# Refining an antibody Fv against a Streptomyces ArsR family regulator

The target was an ArsR family transcriptional regulator from an unclassified Streptomyces, possibly one domain of it: MALLIGTGRARIMRALEMPKTTTAVAQSLGLAKSTVSQHLVVLTSAGIVWRQRLGGRVFYQLDHSGFALLEQLGD

The starting binder was an antibody Fv: VH: EVQLQQSGPELVKPGASVKVSCKASGYTSDLDFIYWVKQSHGKSLEWIGYIVPLVDGGSYNQKFKGKATLTVDKSSSTAFMHLNSLTSEDSAVYYCARDVEEDDYVDDYWGQGTSVTVSS VL: DIVLTQSPASLAVSLGQRATISCKASQSLRLLDGSLLNWYQQKPGQPPKLLIYAASTLQSAIPARFSGSGSGTDFTLNIHPVQEEDAATYYCQQNYRNSITFGGGTKLEIK

Backbone model:
Amino acid sequence: MALLIGTGRARIMRALEMPKTTTAVAQSLGLAKSTVSQHLVVLTSAGIVWRQRLGGRVFYQLDHSGFALLEQLGD
Amino acid sequence: EVQLQQSGPELVKPGASVKVSCKASGYTSDLDFIYWVKQSHGKSLEWIGYIVPLVDGGSYNQKFKGKATLTVDKSSSTAFMHLNSLTSEDSAVYYCARDVEEDDYVDDYWGQGTSVTVSS
Amino acid sequence: DIVLTQSPASLAVSLGQRATISCKASQSLRLLDGSLLNWYQQKPGQPPKLLIYAASTLQSAIPARFSGSGSGTDFTLNIHPVQEEDAATYYCQQNYRNSITFGGGTKLEIK
Repeated sequence: MALLIGTGRARIMRALEMPKTTTAVAQSLGLAKSTVSQHLVVLTSAGIVWRQRLGGRVFYQLDHSGFALLEQLGD
Repeated sequence: EVQLQQSGPELVKPGASVKVSCKASGYTSDLDFIYWVKQSHGKSLEWIGYIVPLVDGGSYNQKFKGKATLTVDKSSSTAFMHLNSLTSEDSAVYYCARDVEEDDYVDDYWGQGTSVTVSS
Repeated sequence: DIVLTQSPASLAVSLGQRATISCKASQSLRLLDGSLLNWYQQKPGQPPKLLIYAASTLQSAIPARFSGSGSGTDFTLNIHPVQEEDAATYYCQQNYRNSITFGGGTKLEIK
């Protein structure tokens, strides 16, 4: 599953079990913000991540489809 | 600053199709979310869906699946909404809106609206 | 679907007085320590303009006479003092998860 999704996106999905901004994801994974932003657009468009505005900022969170996919990946 | 210019008003017959354009000028990104919203006369706003240039794809409100198709041409910075099989219930003003995200913050920019009138 | 119920449907307010507009959500809009409820102003012939996001935060360049309050399911937009340029229709809007819906609108007229 990580080979089909890509390792970077799989790591981002695990980070998004709780709501996070792009910056918070990038900091937690040691990735560039631009790299995280591209992955988040892909995941959101695929219906795996919710994108929600709060306080003028954008928060991302894994939706139920994303959790189901993550369980299939295992550990 | 981003400005969105929509195509002009459309008067069409039932059963026809229409394609509304939304051209962006100013600083834009392929990561921007481009939303489409319907407003029937004297009624509230309804979200149709969005498209993102980077992935040439997006998501639709279930109500508008099969009615609306969203596309984008990155070279011209223009988003399009195609409405098929028009009925009088499709008569509305349609808006495009572009979310521009920078450093976790987002601003939205709206087009001026496109009036679509379906009459026999 | 999250239903947003606005009241009143219309109101007429004298210049300089207070306008109060209510929006009630069919379920909680809470995310973290805030609420995913926005207020838009729409003047005739114009697109909607964002006034308030996260229930109570003013958008840049919006006058302080606009204020929002509430959390969870019950929200209020206040305009005080009302000016002639405030004649418009006001919409609440939510974006909880993959849902985007608008309230039915409240038309404000200046007496």

Numbering is sequential along each chain. Binder residues are marked heavy or light, and all others belong to the target.

The site combined a helical face around V41 with two strands joined by a loop at G55 and G56. The heavy chain covered the helix and placed acidic residues against R51 and R53, while the light chain lay over W50, Q52 and L54. All structures and effects on binding were computational estimates, with no experimental test.

## Heavy Y50T and heavy V55T

Heavy Y50T replaced a tyrosine hydrogen-bonded to the T44 backbone, and heavy V55T a valine resting on V42. Predicted affinity was lower. Heavy T55 gained a hydrogen bond to S45, but heavy T50 lost steady contact and heavy V106 lost its backbone bond to G56. Together, the losses may have outweighed the gain.

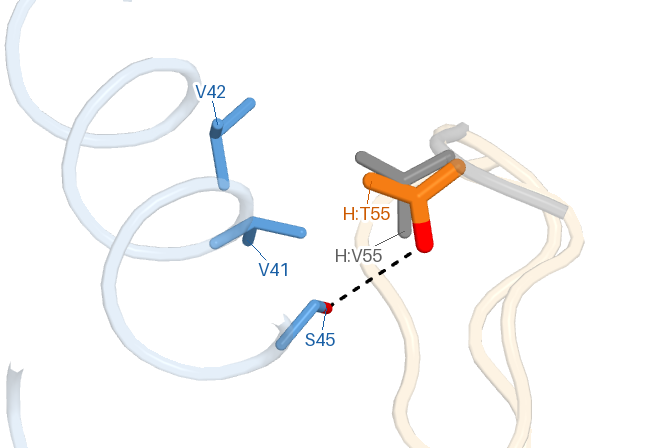
Heavy V55T, with the old side chain gray, the new one orange, and target V41, V42 and S45 blue. The close-ups each come from a single predicted structure, whose polar contacts are dashed; the discussion ignores those that don't recur across predictions.

## Heavy F33M, heavy Y35N and light S35Y

Heavy F33 had packed against T44 and R51, heavy Y35 had hydrogen-bonded to R51, and light S35 had grazed L54. Their replacements were predicted to be very harmful. Heavy M33 kept only R51, heavy N35 disengaged, and light Y35 remained peripheral, suggesting that R51 benefited from its aromatic neighbors.

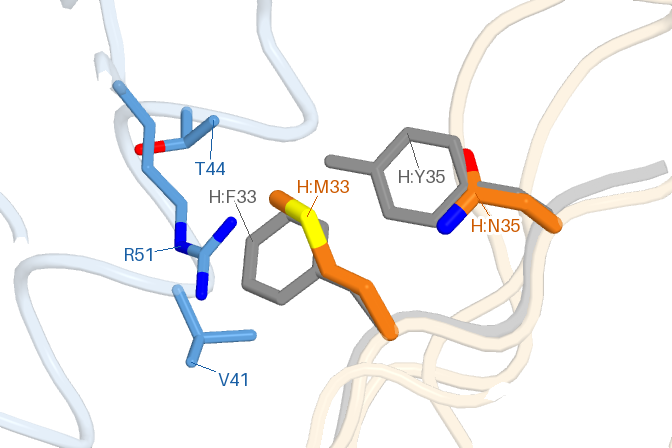
Heavy F33M and heavy Y35N beside target V41, T44 and R51.

## Heavy F33R, heavy D108N and light L32F

This mutant altered the heavy F33 ring on T44 and R51, the heavy D108 salt bridge to R53, and light L32 against L54 and F59. Predicted affinity fell sharply, and the complex could not be modeled reliably. Adding positive charge and removing an acid near target arginines may have been responsible.

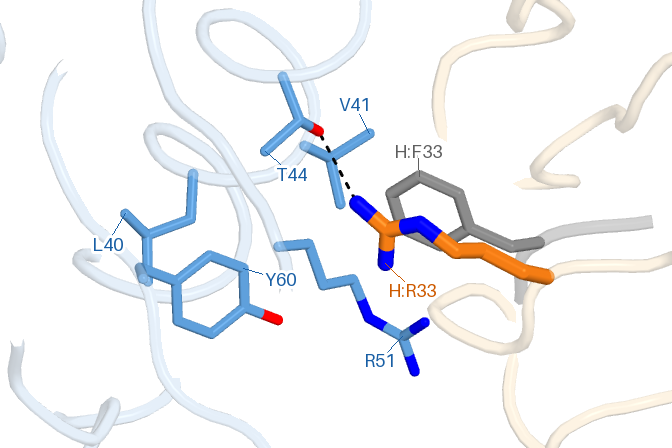
Heavy F33R near target V41, T44 and R51.

## Heavy Y50Q and heavy E101I

Heavy Y50 had bonded to the T44 backbone, while heavy E101 had paired with R51, touched V58 and hydrogen-bonded to Y60. Replacing them was predicted to be harmless, though the mutant was not kept. Heavy Q50 made no lasting contact, and heavy I101 only brushed R51 and Y60. The lost bonds were apparently dispensable in this combination.

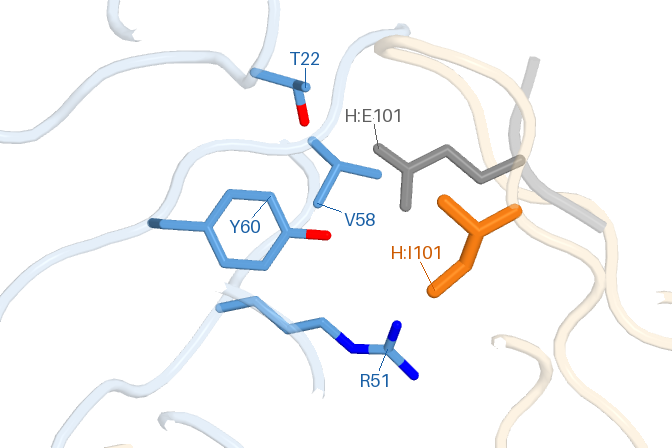
Heavy E101I with target R51, V58 and Y60.

## Heavy Y35I and light A54R

Heavy Y35I removed a hydrogen-bond partner of R51, and light A54R enlarged a side chain lying against L54. The mutant had much lower predicted affinity and no dependable binding geometry. Lost support for R51, or a bulky charge crowding L54, could explain this.

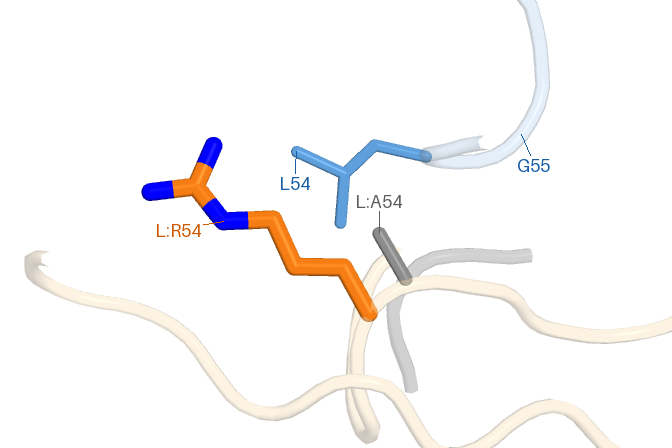
Light A54R beside target L54 and G55.

## Heavy G58Y, heavy V106F and light L31E

Heavy G58 had skimmed S45, heavy V106 had touched R53 and V58 while bonding to G56, and light L31 had covered P19, Q52 and L54. The replacements were predicted to be harmful. Heavy Y58 stayed marginal, heavy F106 lost the backbone bond, and light E31 moved to W50 and Q61. Disturbed backbone pairing and lost nonpolar packing were plausible causes.

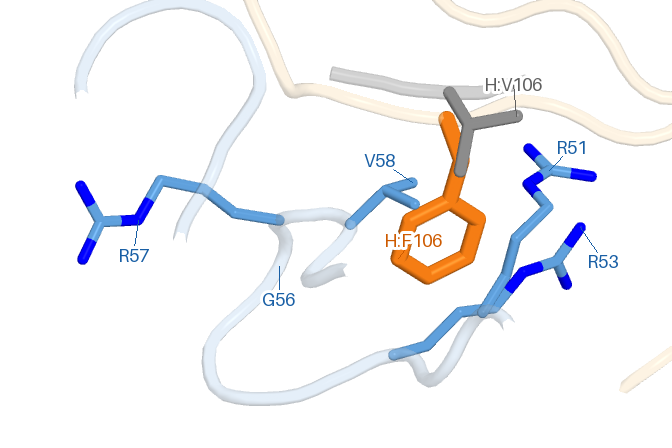
Heavy V106F among target R53, G56 and V58.

## Heavy D108S and light N95D

Heavy D108S removed an acid paired with R53, while light N95D introduced one where asparagine had only approached Q52 and R53. Predicted affinity was higher, and this mutant succeeded the starting design as the current lead. Light D95 formed a salt bridge to R53, heavy S108 hydrogen-bonded to it, and light N98 gained a bond to the V49 backbone. Engaging R53 from both chains probably helped.

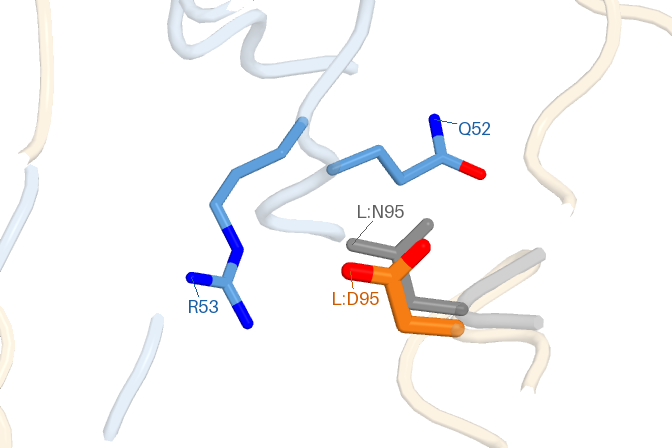
Light N95D with target Q52 and R53.

## Heavy G57A, heavy D99E and light D95E

Heavy G57 had grazed S45, heavy D99 had bridged R51 and R53, and light D95 had paired with R53. Enlarging all three lowered predicted affinity. Heavy A57 and heavy E99 preserved their contacts, but light E95 lost its salt bridge and heavy V106 its bond to G56. The longer acids may have fitted this space poorly.

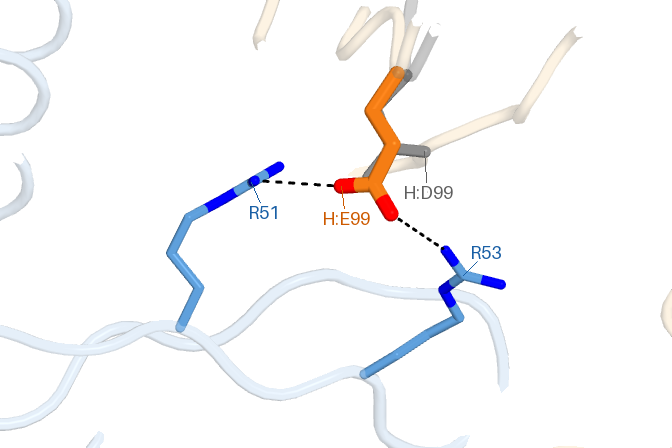
Heavy D99E with target R51 and R53.

## Heavy D99L and heavy D104E

Heavy D99L removed the acid shared by R51 and R53. Heavy D104E lengthened a residue hydrogen-bonded to T21, T22, T23 and the V58 backbone. Predicted affinity was far lower, and no trustworthy arrangement emerged. Either lost charge pairing or a disrupted threonine network could have been to blame.

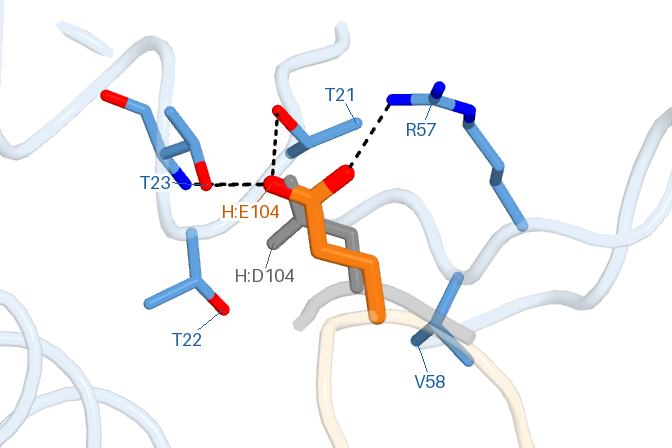
Heavy D104E near target T21, T22, T23 and V58.

## Heavy G58A and light L36Y

Heavy G58A added a methyl group near S45, and light L36Y replaced a leucine against Q52 and L54. The pair was predicted to be strongly harmful. Heavy A58 had no stable contact, and light Y36 additionally reached R53, while light L31 lost L54. Crowding was possible, but the contacts did not explain so large a drop.

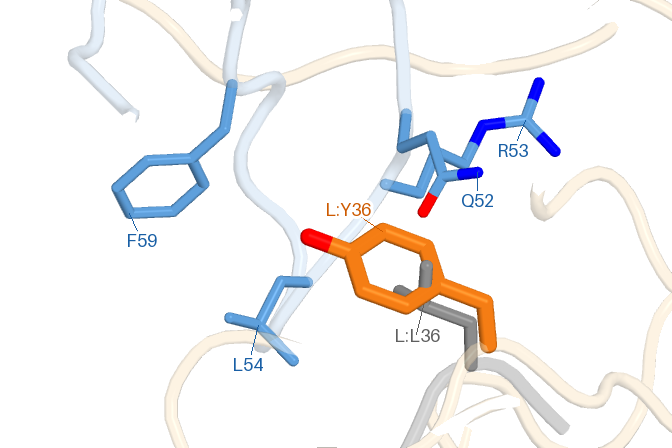
Light L36Y beside target Q52, R53 and L54.

## Heavy S108E, light R97K and light N98R

Heavy S108 had hydrogen-bonded to R53. Light R97 and light N98 had both packed against W50, with backbone-mediated bonds along V49 to Q52. Predicted affinity declined. Heavy E108 paired with R53 and light R98 with D63, but light K97 kept only its packing. Losing the bonds along the strand, and that of heavy V106 to G56, probably outweighed the new salt bridges.

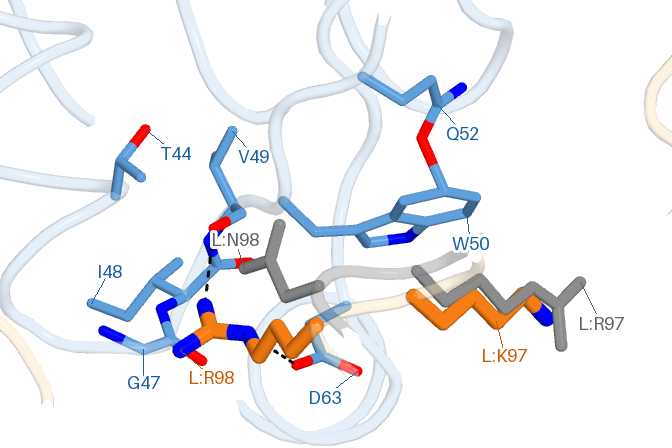
Light R97K and light N98R with target V49, W50, Q52 and D63.

## Heavy Y50L, heavy D103E and heavy Y105G

Heavy Y50 had bonded to the T44 backbone, heavy D103 had paired with K33, and heavy Y105 had leaned on R57. A large loss of affinity was predicted. Heavy E103 retained its salt bridge, but heavy L50 and heavy G105 scarcely reached the target. Glycine may have loosened the loop, which also lost bonds to T21 and G56.

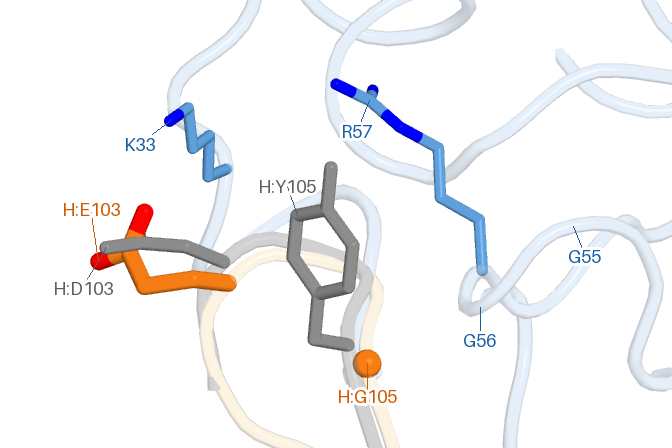
Heavy Y105G and heavy D103E with target K33, G56 and R57.

## Heavy V52I, heavy S108E and light L31F

Heavy V52 had touched V41, heavy S108 had bonded to R53, and light L31 had covered P19, Q52 and L54. The replacements were predicted to be helpful, and the mutant became the current lead. Heavy I52 kept V41, heavy E108 formed a salt bridge to R53, and light F31 extended its packing to F59. Fuller nonpolar coverage and charge pairing may both have contributed, though neither was tested alone.

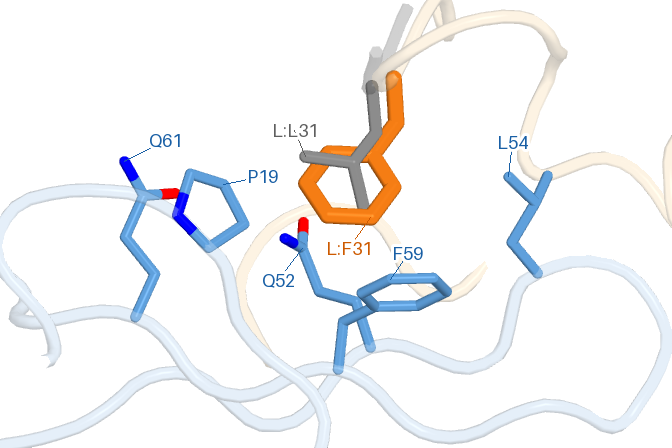
Light L31F among target P19, Q52, L54 and F59.

## Heavy L31T and light R30S

Heavy L31T shortened a side chain against S37, Q38 and V41, while light R30S replaced one with no regular partner. Predicted affinity was essentially unchanged, and the current lead stayed. Heavy T31 retained Q38 and V41, which apparently sufficed, and light S30 remained unengaged.

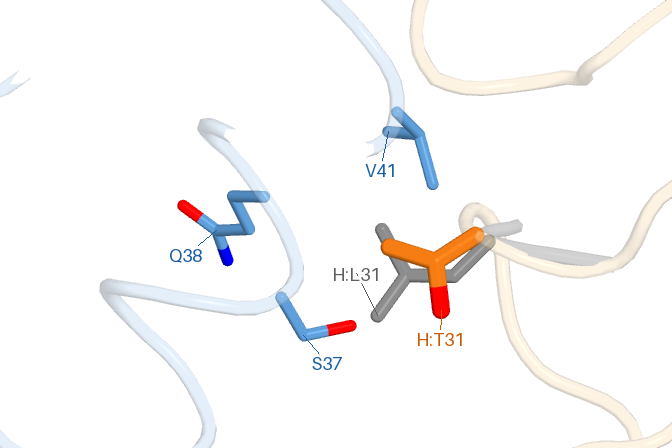
Heavy L31T beside target S37, Q38 and V41.

## Heavy L31T, light S35N and light L36V

Heavy L31T at the helix was next combined with replacements of light S35, which had grazed L54, and light L36, which had covered Q52 and L54. The combination was predicted to be harmless but was not adopted. Light N35 stayed peripheral and light V36 lost L54, perhaps offset by new contacts such as light F31 with W50.

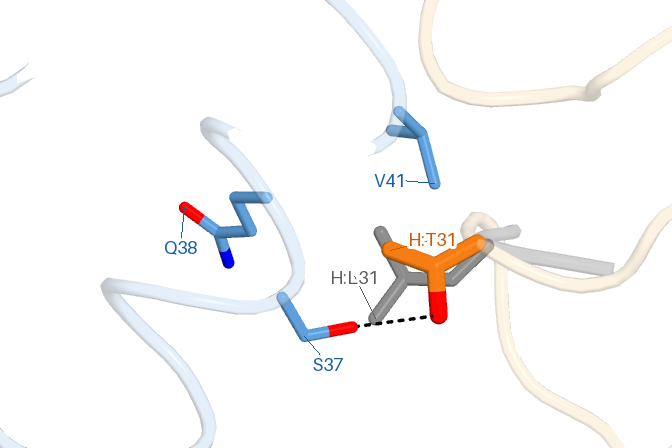
Heavy L31T with target S37, Q38 and V41.

## Heavy L31T, heavy G57S and light L36V

Heavy L31T and light L36V again trimmed the side chains on the helix and strand, now with heavy G57S at the fringe of S45. Predicted affinity held level, leaving the current lead in place. Heavy S57 found no steady partner, and light N98 lost W50 and R51. A new backbone bond from light D95 to Q52 may have helped compensate.

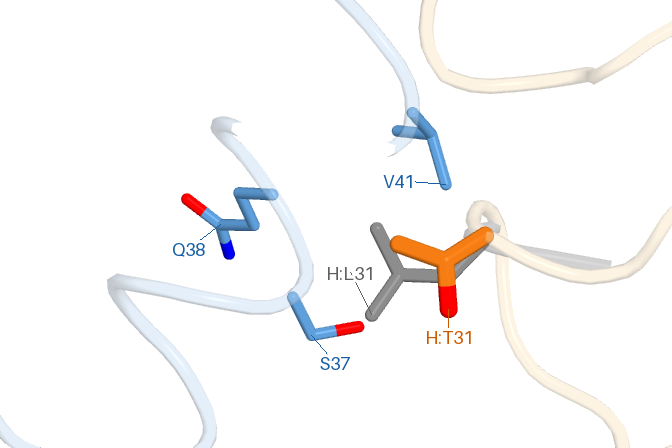
Heavy L31T near target S37, Q38 and V41.

## Heavy V55P, heavy D56S and heavy G57S

Heavy V55 had rested on V42, heavy D56 had lacked a stable partner, and heavy G57 had skimmed S45. The replacements were predicted to be neutral and were not kept. Heavy P55 lost V42, heavy S56 stayed free, and heavy S57 hydrogen-bonded to S45, suggesting an even trade at a tolerant edge.

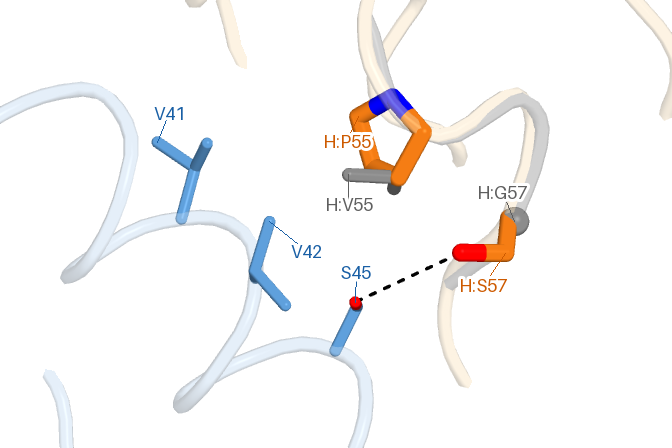
Heavy V55P and heavy G57S with target V41, V42 and S45.

## The resulting design

The best design carried heavy V52I, heavy D108E, light L31F and light N95D, and its predicted affinity was far higher than at the start.

Its sequence was: VH: EVQLQQSGPELVKPGASVKVSCKASGYTSDLDFIYWVKQSHGKSLEWIGYIIPLVDGGSYNQKFKGKATLTVDKSSSTAFMHLNSLTSEDSAVYYCARDVEEDDYVDEYWGQGTSVTVSS VL: DIVLTQSPASLAVSLGQRATISCKASQSLRFLDGSLLNWYQQKPGQPPKLLIYAASTLQSAIPARFSGSGSGTDFTLNIHPVQEEDAATYYCQQDYRNSITFGGGTKLEIK

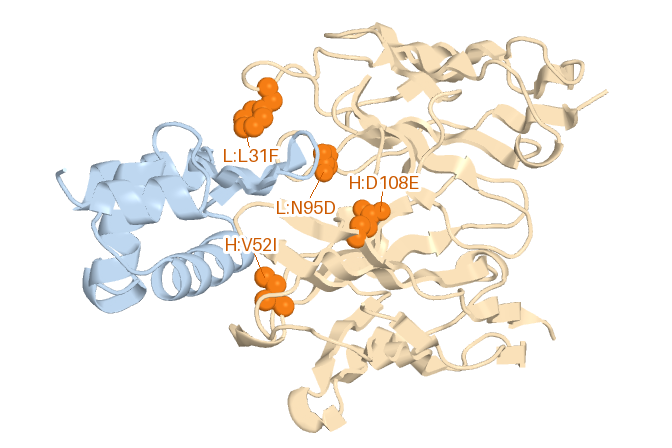
The whole complex, with the target pale blue, the binder pale orange, and side chains differing from the start as orange spheres.

## What the predictions favored

The predictions favored acids around R51 and R53, with aspartate at heavy 99 and light 95 and glutamate at heavy 108, supported by aromatic heavy F33 and heavy Y35. They also favored keeping heavy D104 at T21 to T23, heavy Y105 on R57, and the backbone of heavy V106 paired with G56. Nonpolar side chains suited heavy 52 against V41 and light 31 over P19, L54 and F59, while light R97 and light N98 supplied hydrogen bonds along the strand.

Heavy 31, heavy 55 to 57 and heavy 101 tolerated some change, as did light 36 when made smaller. Because replacements came in groups, individual blame remained uncertain. The predictions nevertheless argued against removing the aromatics beside R51, adding positive charge there, lengthening the central aspartates, putting bulky side chains at light 36 or light 54, and trading backbone hydrogen bonds for peripheral contacts.